# Nanobody variants against Helicobacter ribonuclease HII

Target, Helicobacter ribonuclease HII: MVCGIDEAGRGCLCGSLFVCGVLGEENMLSSLGIKDSKKLSTKQRFVLDATLQELTKEKRLYFYLIEKSAQDIDTFGISVCMKEALESILRHFLDLRLNIEQFLFDGNTTFGIDKKYSNLHTLIKGDEKNLLIAAASIIAKVAKDSQMLQLHKMYPQYDFASNKGYGTAKHKEAINEFGITPFHRKSFRLS

Starting nanobody, numbered sequentially along the chain: QVQLQESGGGLVQPGGSLTLSCAASGYTYYNIIEGWFRQAPGKENEGVAAILSITGFTTYADSVKGRFTISRDNAKDTVYLRMNSLKPEDTAIYYCASLLFDLDSLDFYDYWGQGTQVTVSS

Predicted structure:
Amino acid sequence: MVCGIDEAGRGCLCGSLFVCGVLGEENMLSSLGIKDSKKLSTKQRFVLDATLQELTKEKRLYFYLIEKSAQDIDTFGISVCMKEALESILRHFLDLRLNIEQFLFDGNTTFGIDKKYSNLHTLIKGDEKNLLIAAASIIAKVAKDSQMLQLHKMYPQYDFASNKGYGTAKHKEAINEFGITPFHRKSFRLS
Amino acid sequence: QVQLQESGGGLVQPGGSLTLSCAASGYTYYNIIEGWFRQAPGKENEGVAAILSITGFTTYADSVKGRFTISRDNAKDTVYLRMNSLKPEDTAIYYCASLLFDLDSLDFYDYWGQGTQVTVSS
């Protein structure tokens, strides 16, 4: 089995960083049309997430999702949060005592993860090249989008349902007019 | 069809506690967010607390932070609002609400309960 790892929300001005690992056999996912998750609509991602959740209930797939809050990011920095999230995912899956061939992370750096994790490898555009990474991307993005919908209901003036916490011109204008929420990343440039 | 049923409202003295429950029933839906809103006499509806089904992430209105706790029992499909240190200004009708993604229609739906009265008075 292989574990694919991807994150969502690293560049957002508001909300949490989500990092997900998905462990399984890539051929279990070949019929789902999950390749290149960036081109999927929000609704398509929710459909695929529901399918992936059913596979985990049937123990045909395993996933683990880590959340780092805006406060965590402000306290420790984004790189440390990424490092800790990656290490937590690796520890979680290694503790299952399954035969794991490798861990594949979507990106170009491991954020200085401990060298004892010798089977973690990066794969640039990994969500386009590996179906387990694509599944991890979907789960992480759905968690992020769901949190933004929740924050939108509480703080509708920022339009989080549309901007997904990213620093669009309208989001920055809302920050100038209304200030920030407790869920904004104070350590990021917000203007 | 989805139905949300609140319970646990009532009359309580200032400083007292109540726990509201919201039981969900109906067709299989993909639950995203569950939460509580309240409407006091002569005021607009306001969000009180919400919990994200996937992660357990919670939000609270500033007026209730530290006093109210939202939680979910996944086995019972029930959401709870534990309300401590109640104040007269907490008097309102409390509504359970849920955001679902319906896999048949491929759309998002908000569902609301009928509400339960909470009255805080001496």
């Amino acid at each position: 089995m292989v574990c694919g790892i991807d994150e969502a929300g690293r560049g957002c001005l508001c909300g949490s960083l989500f990092v997900c690992g998905v462990l399984g056999e890539e051929n279990m996912l070949s019929s789902l049309g999950i390749k290149d998750s960036k081109k999927l609509s929000t609704k398509q991602r929710f459909v695929l997430d529901a399918t992936l959740q059913e596979l985990t209930k049937e123990k045909r797939l395993y996933f683990y999702l880590i959340e780092k809050s805006a406060q965590d990011i402000d306290t420790f920095g984004i790189s440390v949060c990424m490092k800790e999230a990656l290490e937590s995912i690796l520890r979680h899956f290694l503790d299952l005592r399954l035969n794991i061939e490798q861990f594949l992370f979507d990106g170009n750096t491991t954020f200085g993860i401990d060298k004892k994790y010798s089977n973690l490898h990066t794969l640039i555009k990994g969500d386009e090249k590996n179906l387990l990474i694509a599944a991890a991307s979907i789960i992480a993005k759905v968690a992020k989008d769901s949190q933004m919908l929740q924050l939108h209901k509480m703080y509708p003036q920022y339009d989080f349902a549309s901007n997904k916490g990213y620093g669009t011109a309208k989001h920055k204008e809302a920050i100038n007019e209304f200030g920030i929420t407790p869920f904004h990343r104070k350590s990021f440039r917000l203007s | 069809q989805v139905q949300l049923q609140e319970s646990g409202g009532g009359l309580v003295q200032p400083g007292g506690s109540l726990t509201l429950s919201c039981a969900a029933s109906g067709y299989t839906y993909y639950n995203i967010i569950e939460g509580w809103f309240r409407q006091a006499p002569g005021k607009e509806n306001e969000g009180v607390a919400a919990i994200l089904s996937i992660t357990g992430f919670t939000t609270y209105a500033d007026s209730v932070k530290g006093r109210f706790t939202i939680s979910r029992d996944n086995a019972k499909d029930t959401v709870y609002l534990r309300m401590n240190s109640l104040k007269p200004e907490d008097t309102a009708i409390y509504y359970c609400a849920s955001l679902l993604f319906d896999l048949d229609s491929l759309d998002f739906y908000d569902y609301w309960g009928q509400g339960t009265q909470v009255t805080v008075s001496s």

All structures and binding changes described here are computed predictions, not measurements.

## 1. L52I/F57I/L103F

L52I/F57I/L103F gives a predicted loss relative to the starting design. In CDR2, Phe57 lies against target Gln147, Gln150, Leu151 and Phe183, with a backbone hydrogen bond to Gln150. Ile57 instead meets target strand residues Phe18, Leu65 and Glu67. Ile52 keeps its neighbours and adds target Ala143, while Phe103 in CDR3 touches the same residues as leucine. The move at position 57 may be the cost, though the replacements are not separated. The starting sequence remains the working design.

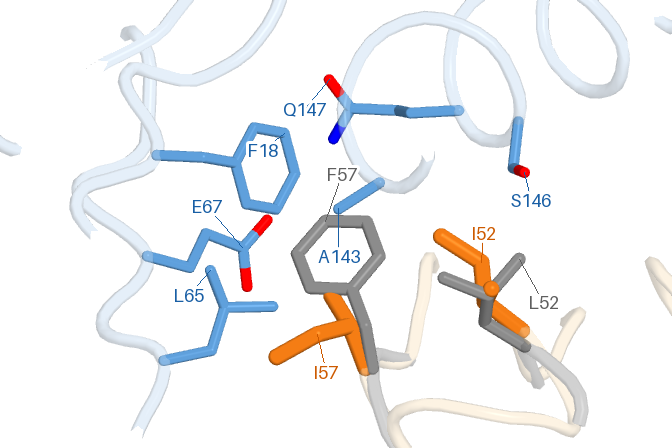
F57I and L52I near target Phe18, Leu65, Glu67, Ser146 and Gln147, with the old binder laid onto the new pose (old side chains gray, new ones orange, target residues blue). Throughout, dashed lines are the polar contacts of just the one model drawn; the text goes by what most predictions agree on, which may be fewer bonds.

## 2. I33S/T58I

The calculation favors I33S/T58I. In CDR1, Ile33 rests against target Leu149 and Gln150, whereas Ser33 gives up Leu149 and hydrogen-bonds to Gln150. A small hydroxyl plausibly suits that amide better than a hydrocarbon does. In CDR2, Thr58 only grazes the target and Ile58 makes no lasting contact, although an indirect contribution is possible. Both replacements enter the working design.

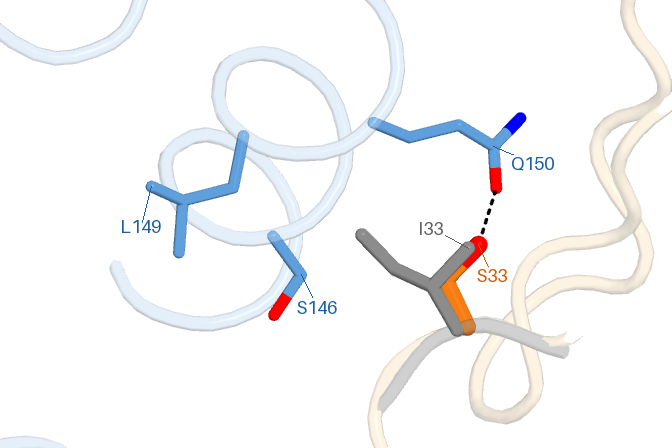
I33S beside target Ser146, Leu149 and Gln150.

## 3. A50I/L52F/T55S

A50I/L52F/T55S, all in CDR2, is disfavored by the calculation. Ile50 has less contact with target Gln150 than alanine does, Phe52 lacks the backbone hydrogen bond that Leu52 makes to it, and Ser55 leaves target Phe18. Binder Thr59 also loses its bond to Gln150, and Phe57 shifts toward the target strands. The added bulk at positions 50 and 52 may push the loop out of register. The working design is unchanged.

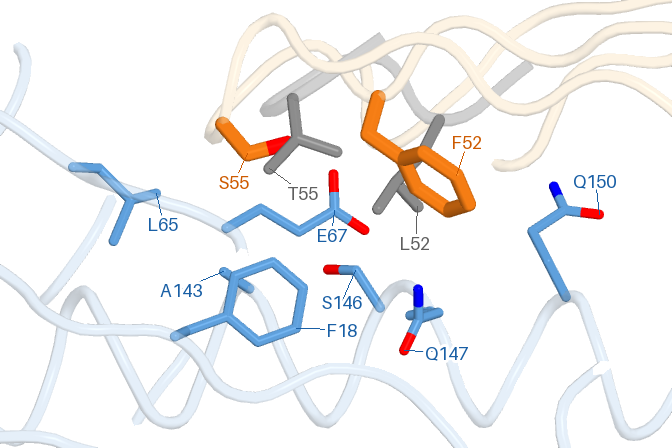
L52F and T55S near target Phe18, Leu65, Ser146, Gln147 and Gln150.

## 4. L106V

A predicted gain follows from L106V. Leu106 in CDR3 only brushes target Lys43 and Val47, whereas valine settles against Val47. The shorter, branched side chain appears to fit this nonpolar spot on the helix more closely, even though binder Thr55 and Phe57 lose contacts with target Phe18 and Glu67, respectively. Val106 is carried forward.

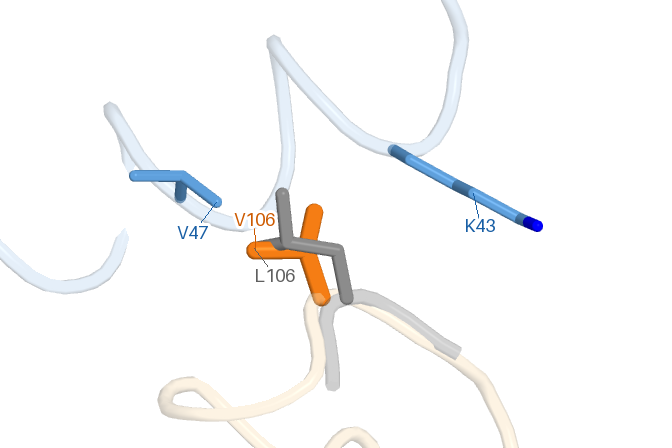
L106V beside target Lys43 and Val47.

## 5. Y30G/E34M/L103P

Y30G/E34M/L103P is favored by the calculation. In this background, neither CDR1 position holds a persistent target contact before or after replacement. In CDR3, Pro103 keeps target Ala50 but gives up Val47. Elsewhere, binder Ala50 regains a backbone hydrogen bond to target Gln150, and binder Ile54 reaches target Leu65. Proline may stiffen its loop, but the direct contacts do not explain the result. All three replacements join the working design.

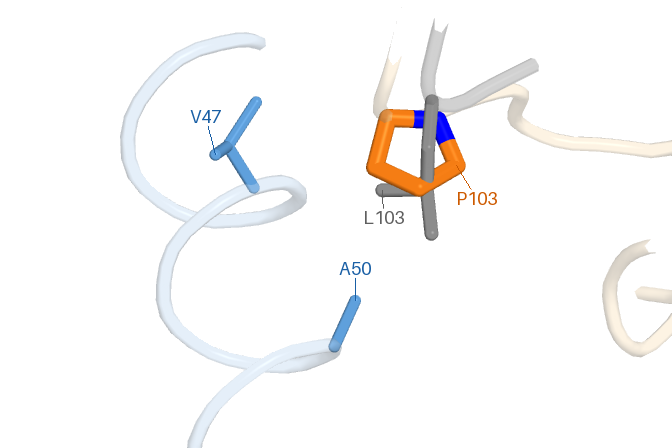
L103P beside target Val47 and Ala50.

## 6. I32L/I58G/V106D

For I32L/I58G/V106D, the outcome is a large predicted loss. Leu32 in CDR1 preserves the contacts with target Phe46 and Ser146. Gly58 removes a marginal contact and may loosen CDR2, where binder Ala50 loses its hydrogen bond to target Gln150. Asp106 stays near target Lys43 but loses Val47, suggesting that a carboxylate is a poor substitute for valine even beside a lysine. None of these replacements is kept.

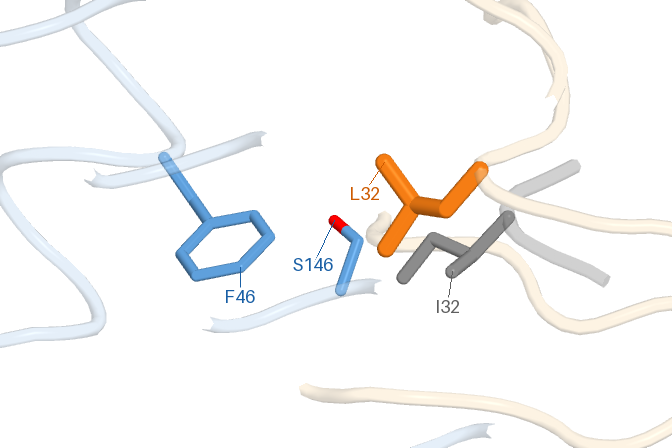
I32L beside target Phe46 and Ser146.

## 7. S33T/I58K/P103L

S33T/I58K/P103L leaves predicted binding about the same. Thr33 hydrogen-bonds to target Gln150 as serine does, and Lys58 stays as peripheral as isoleucine. Leu103 restores contact with target Val47 without a net benefit to the variant. These positions seem to allow some latitude, although opposing effects could cancel. The working design stands.

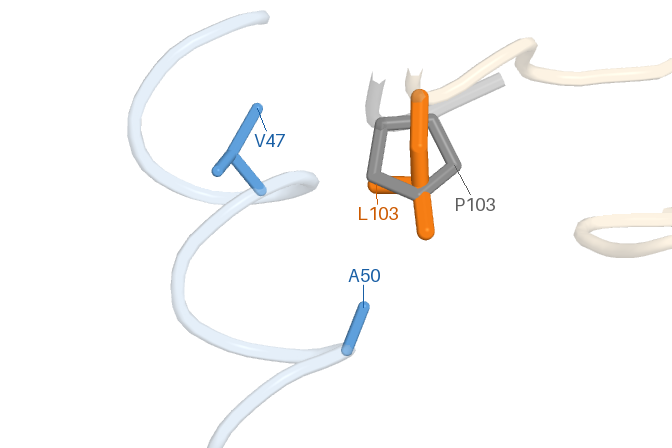
P103L beside target Val47 and Ala50.

## 8. S33T

S33T alone is essentially neutral in the calculation. Threonine retains both the hydrogen bond and the close contact with target Gln150, while binder Ile54 trades target Leu65 for Ala143. The shared hydroxyl is probably what counts, with room for an extra methyl group. This also implies that I58K and P103L together have little net effect. Ser33 stays.

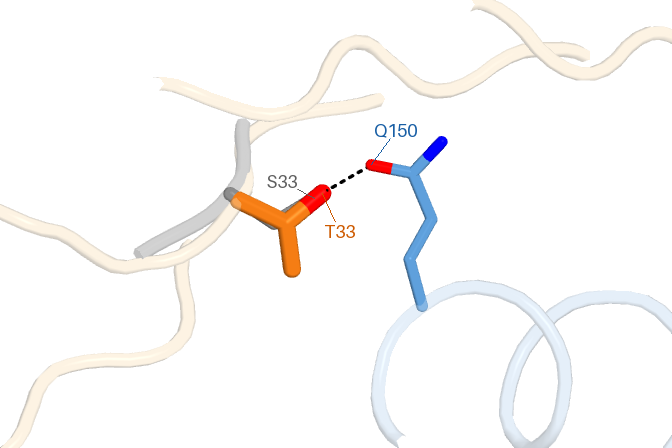
S33T beside target Gln150.

## 9. I51T/F57L/F108M

The calculation strongly disfavors I51T/F57L/F108M. Position 51 in CDR2 remains marginal to the interface. Leu57 keeps only target Gln147, losing Leu151, Phe183 and the backbone hydrogen bond to Gln150. In CDR3, Met108 holds target Phe46 and Leu149 but not Lys43. Binder Ser33 and Ala50 also lose their bonds to Gln150. Removing two flat aromatic rings plausibly weakens both parts of the interface, and the variant is set aside.

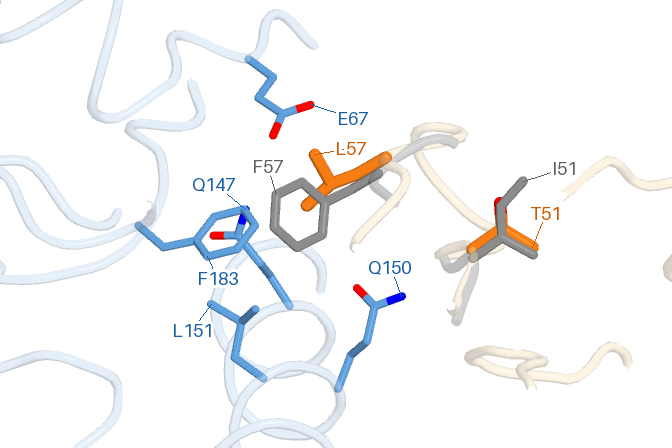
F57L and I51T near target Gln147, Gln150, Leu151 and Phe183.

## 10. F57W/T59I/F101Y

F57W/T59I/F101Y produces a large predicted loss. Trp57 still covers target Gln147, Leu151 and Phe183, but its backbone no longer bonds to Gln150. Ile59, lacking a hydroxyl, loses its own bond to Gln150 and its contact with target Leu151. In CDR3, Tyr101 keeps the phenylalanine contacts and adds a hydrogen bond to the backbone of target Lys43. That bond seems insufficient to offset the disruption around Gln150, which extends to binder Ala50 and Leu52. The working design is retained.

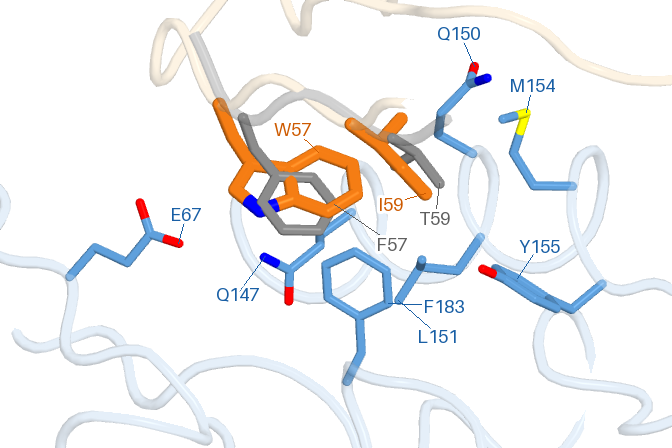
F57W and T59I near target Gln147, Gln150, Leu151, Met154 and Phe183.

## 11. L52E

With L52E, the calculation returns a predicted loss. Leu52 lies along target Ser146, Gln147 and Gln150. Glutamate preserves the backbone hydrogen bond to Gln150 but otherwise rests only against Ser146. Although these helix residues are polar, they are uncharged, and leucine probably covers them better than a carboxylate that is costly to remove from water. Leu52 remains.

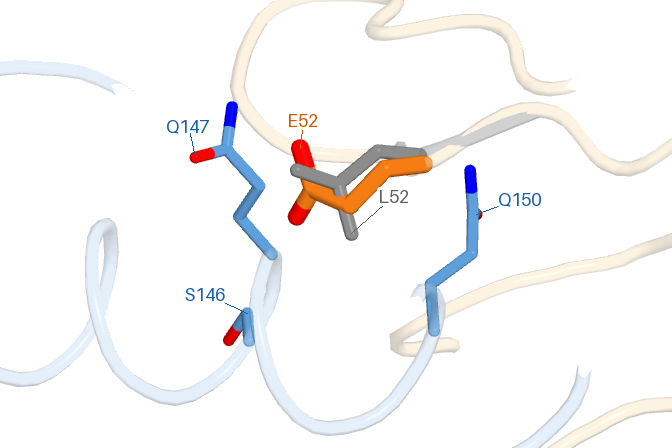
L52E beside target Ser146, Gln147 and Gln150.

## 12. L52M/F101I/D110Y

L52M/F101I/D110Y is heavily disfavored by the calculation. Met52 keeps its backbone hydrogen bond to target Gln150, but its other contacts shift toward Ala143. Ile101 meets the same target residues as phenylalanine, with a smaller side chain. In CDR3, Tyr110 touches target Lys153 but cannot form the salt bridge that aspartate makes. Binder Ser33 also parts from Gln150. The missing charge pair is one plausible cause among several, and nothing is carried forward.

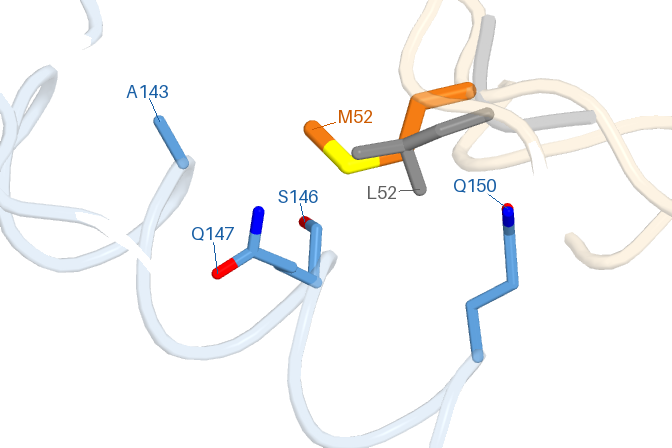
L52M beside target Ala143, Ser146, Gln147 and Gln150.

## 13. F57L/F101W

A large predicted loss accompanies F57L/F101W. Leu57 leaves the site formed by target Gln147, Leu151 and Phe183 and touches Glu67 instead. Trp101 retains target Lys43 and Phe46 but loses Val47, so the bigger ring does not extend the contact. Hydrogen bonds to target Gln150 from binder positions 33, 57 and 59 disappear. Either replacement could contribute, and the working design keeps both phenylalanines.

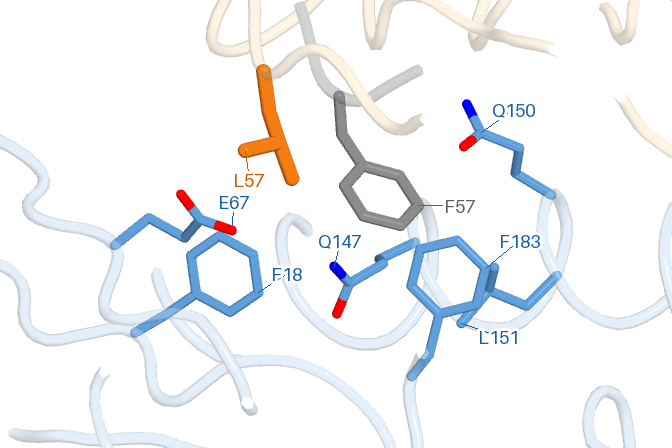
F57L near target Glu67, Gln147, Gln150, Leu151 and Phe183.

## 14. T59S

The calculation disfavors T59S. Serine preserves the hydrogen bond to target Gln150 and the contact with Phe183, but loses Leu151 and Met154. Threonine therefore seems to do two jobs in CDR2, with its hydroxyl engaging the amide and its methyl group meeting the adjacent nonpolar surface. Thr59 is kept.

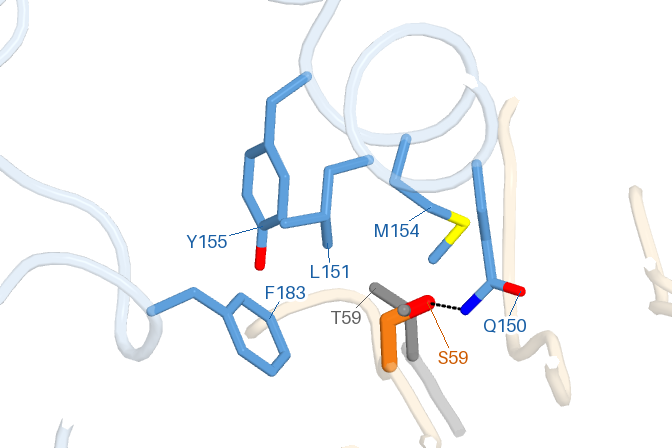
T59S near target Gln150, Leu151, Met154 and Phe183.

## 15. A50T/F108H

A50T/F108H results in a large predicted loss. Thr50 hydrogen-bonds to target Gln150 in place of the alanine backbone and reaches Met154, but binder Ser33, Leu52 and Thr59 all lose their bonds to Gln150. His108 keeps target Phe46 and Leu149 while losing Lys43. Threonine may disturb the existing network, and the polar imidazole may suit its greasy site poorly. The two effects cannot be separated, and neither replacement is adopted.

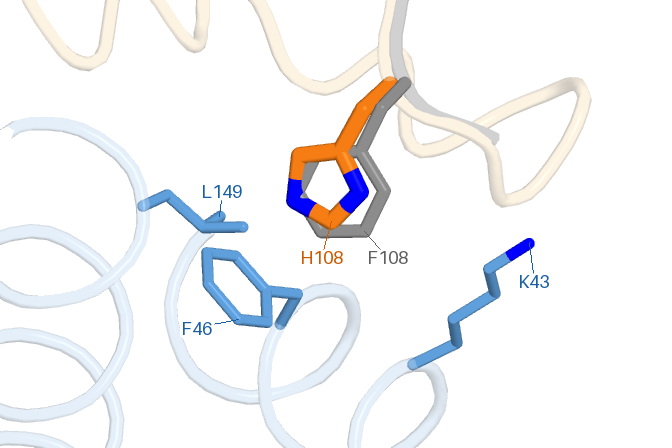
F108H near target Lys43, Phe46 and Leu149.

## 16. S33P/I54L/F101Y

S33P/I54L/F101Y is strongly disfavored, and the calculation cannot place this variant on the target reliably, so its contacts are unknown. In the working design, Ser33 bonds to target Gln150, Ile54 in CDR2 touches Leu65, and Phe101 lies against Lys43, Phe46 and Val47. Proline removes the hydroxyl and constrains the CDR1 backbone, which offers a tentative explanation. The working design does not change.

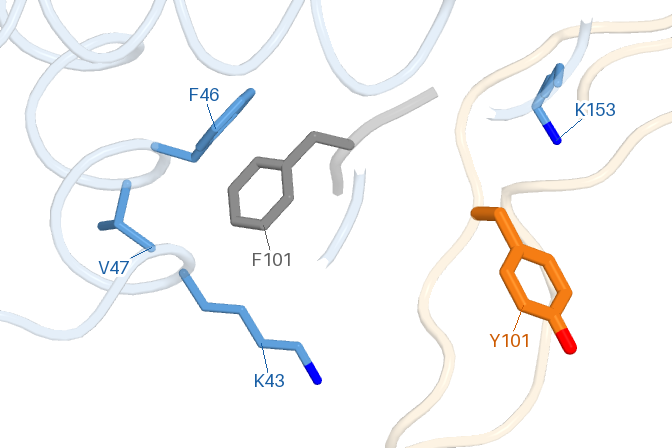
F101Y near target Lys43, Phe46 and Val47, with the variant laid onto the earlier design's pose.

## 17. F57I

On its own, F57I causes a large predicted loss. Isoleucine abandons target Gln147, Leu151 and Phe183 for Phe18 and Glu67. Its backbone hydrogen bond to target Gln150 is lost, along with those from binder Ser33, Ala50 and Leu52. The phenyl ring thus appears to seat CDR2 so that the surrounding bonds can form, consistent with the losses in the variants carrying Leu57. Phe57 stays.

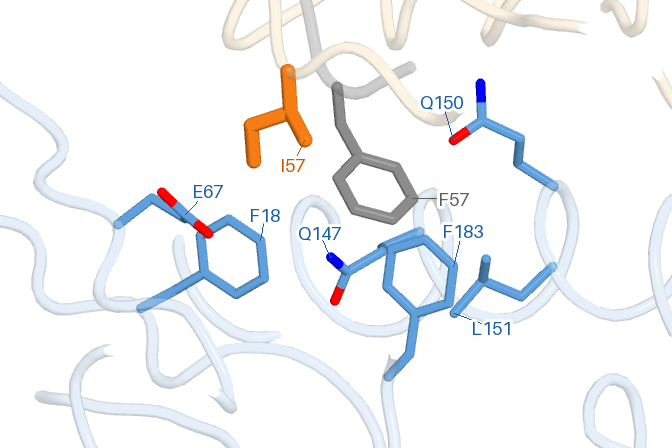
F57I near target Phe18, Glu67, Gln147, Leu151 and Phe183.

## Resulting design

The best design is variant 5, which carries Y30G/I33S/E34M/T58I/L103P/L106V. It shows a large predicted gain over the start, and its interface is modelled with confidence.

Its sequence is: QVQLQESGGGLVQPGGSLTLSCAASGYTYGNISMGWFRQAPGKENEGVAAILSITGFITYADSVKGRFTISRDNAKDTVYLRMNSLKPEDTAIYYCASLLFDPDSVDFYDYWGQGTQVTVSS

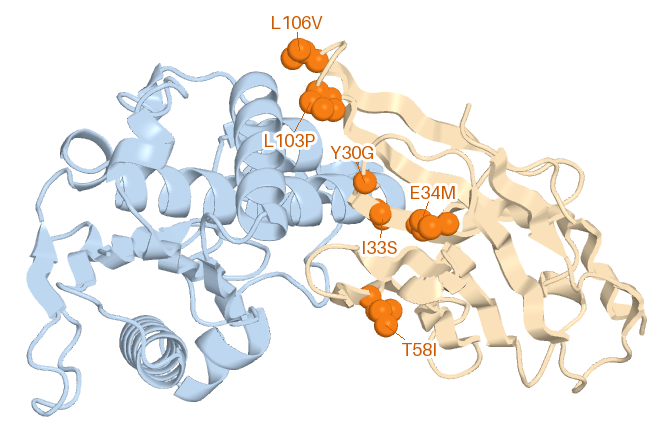
The final complex, with the target pale blue, the binder pale orange and the side chains that differ from the start shown as orange spheres.

## What the predictions favor

The predictions favor a binder that surrounds target Gln150 with hydrogen bonds, from the side chains of Ser33 and Thr59 and the backbones of Ala50, Leu52 and Phe57. Position 33 accepts serine or threonine, whereas position 59 prefers threonine, which also reaches target Leu151 and Met154. Leucine is preferred to glutamate at position 52. Phenylalanine at position 57, against target Gln147, Leu151 and Phe183, is the most strongly supported choice. Every variant that replaces it is disfavored, including the one with tryptophan.

On the target helix bearing Lys43, Phe46 and Val47, the favored design presents nonpolar side chains: Ile32, Phe101, Phe108 and the compact Val106. Binder Asp107 and Asp110 pair with target Lys43 and Lys153, respectively. Support for the two phenylalanines, Asp110 and a small residue at position 50 comes only from combined replacements, and Asp107 is untested. Binder positions 58 and 103 appear more tolerant.

The predictions argue against aliphatic side chains at position 57, negative charge at position 52 and probably 106, and added bulk that disturbs CDR2. A new contact or hydrogen bond is unlikely to help if it costs the network around target Gln150.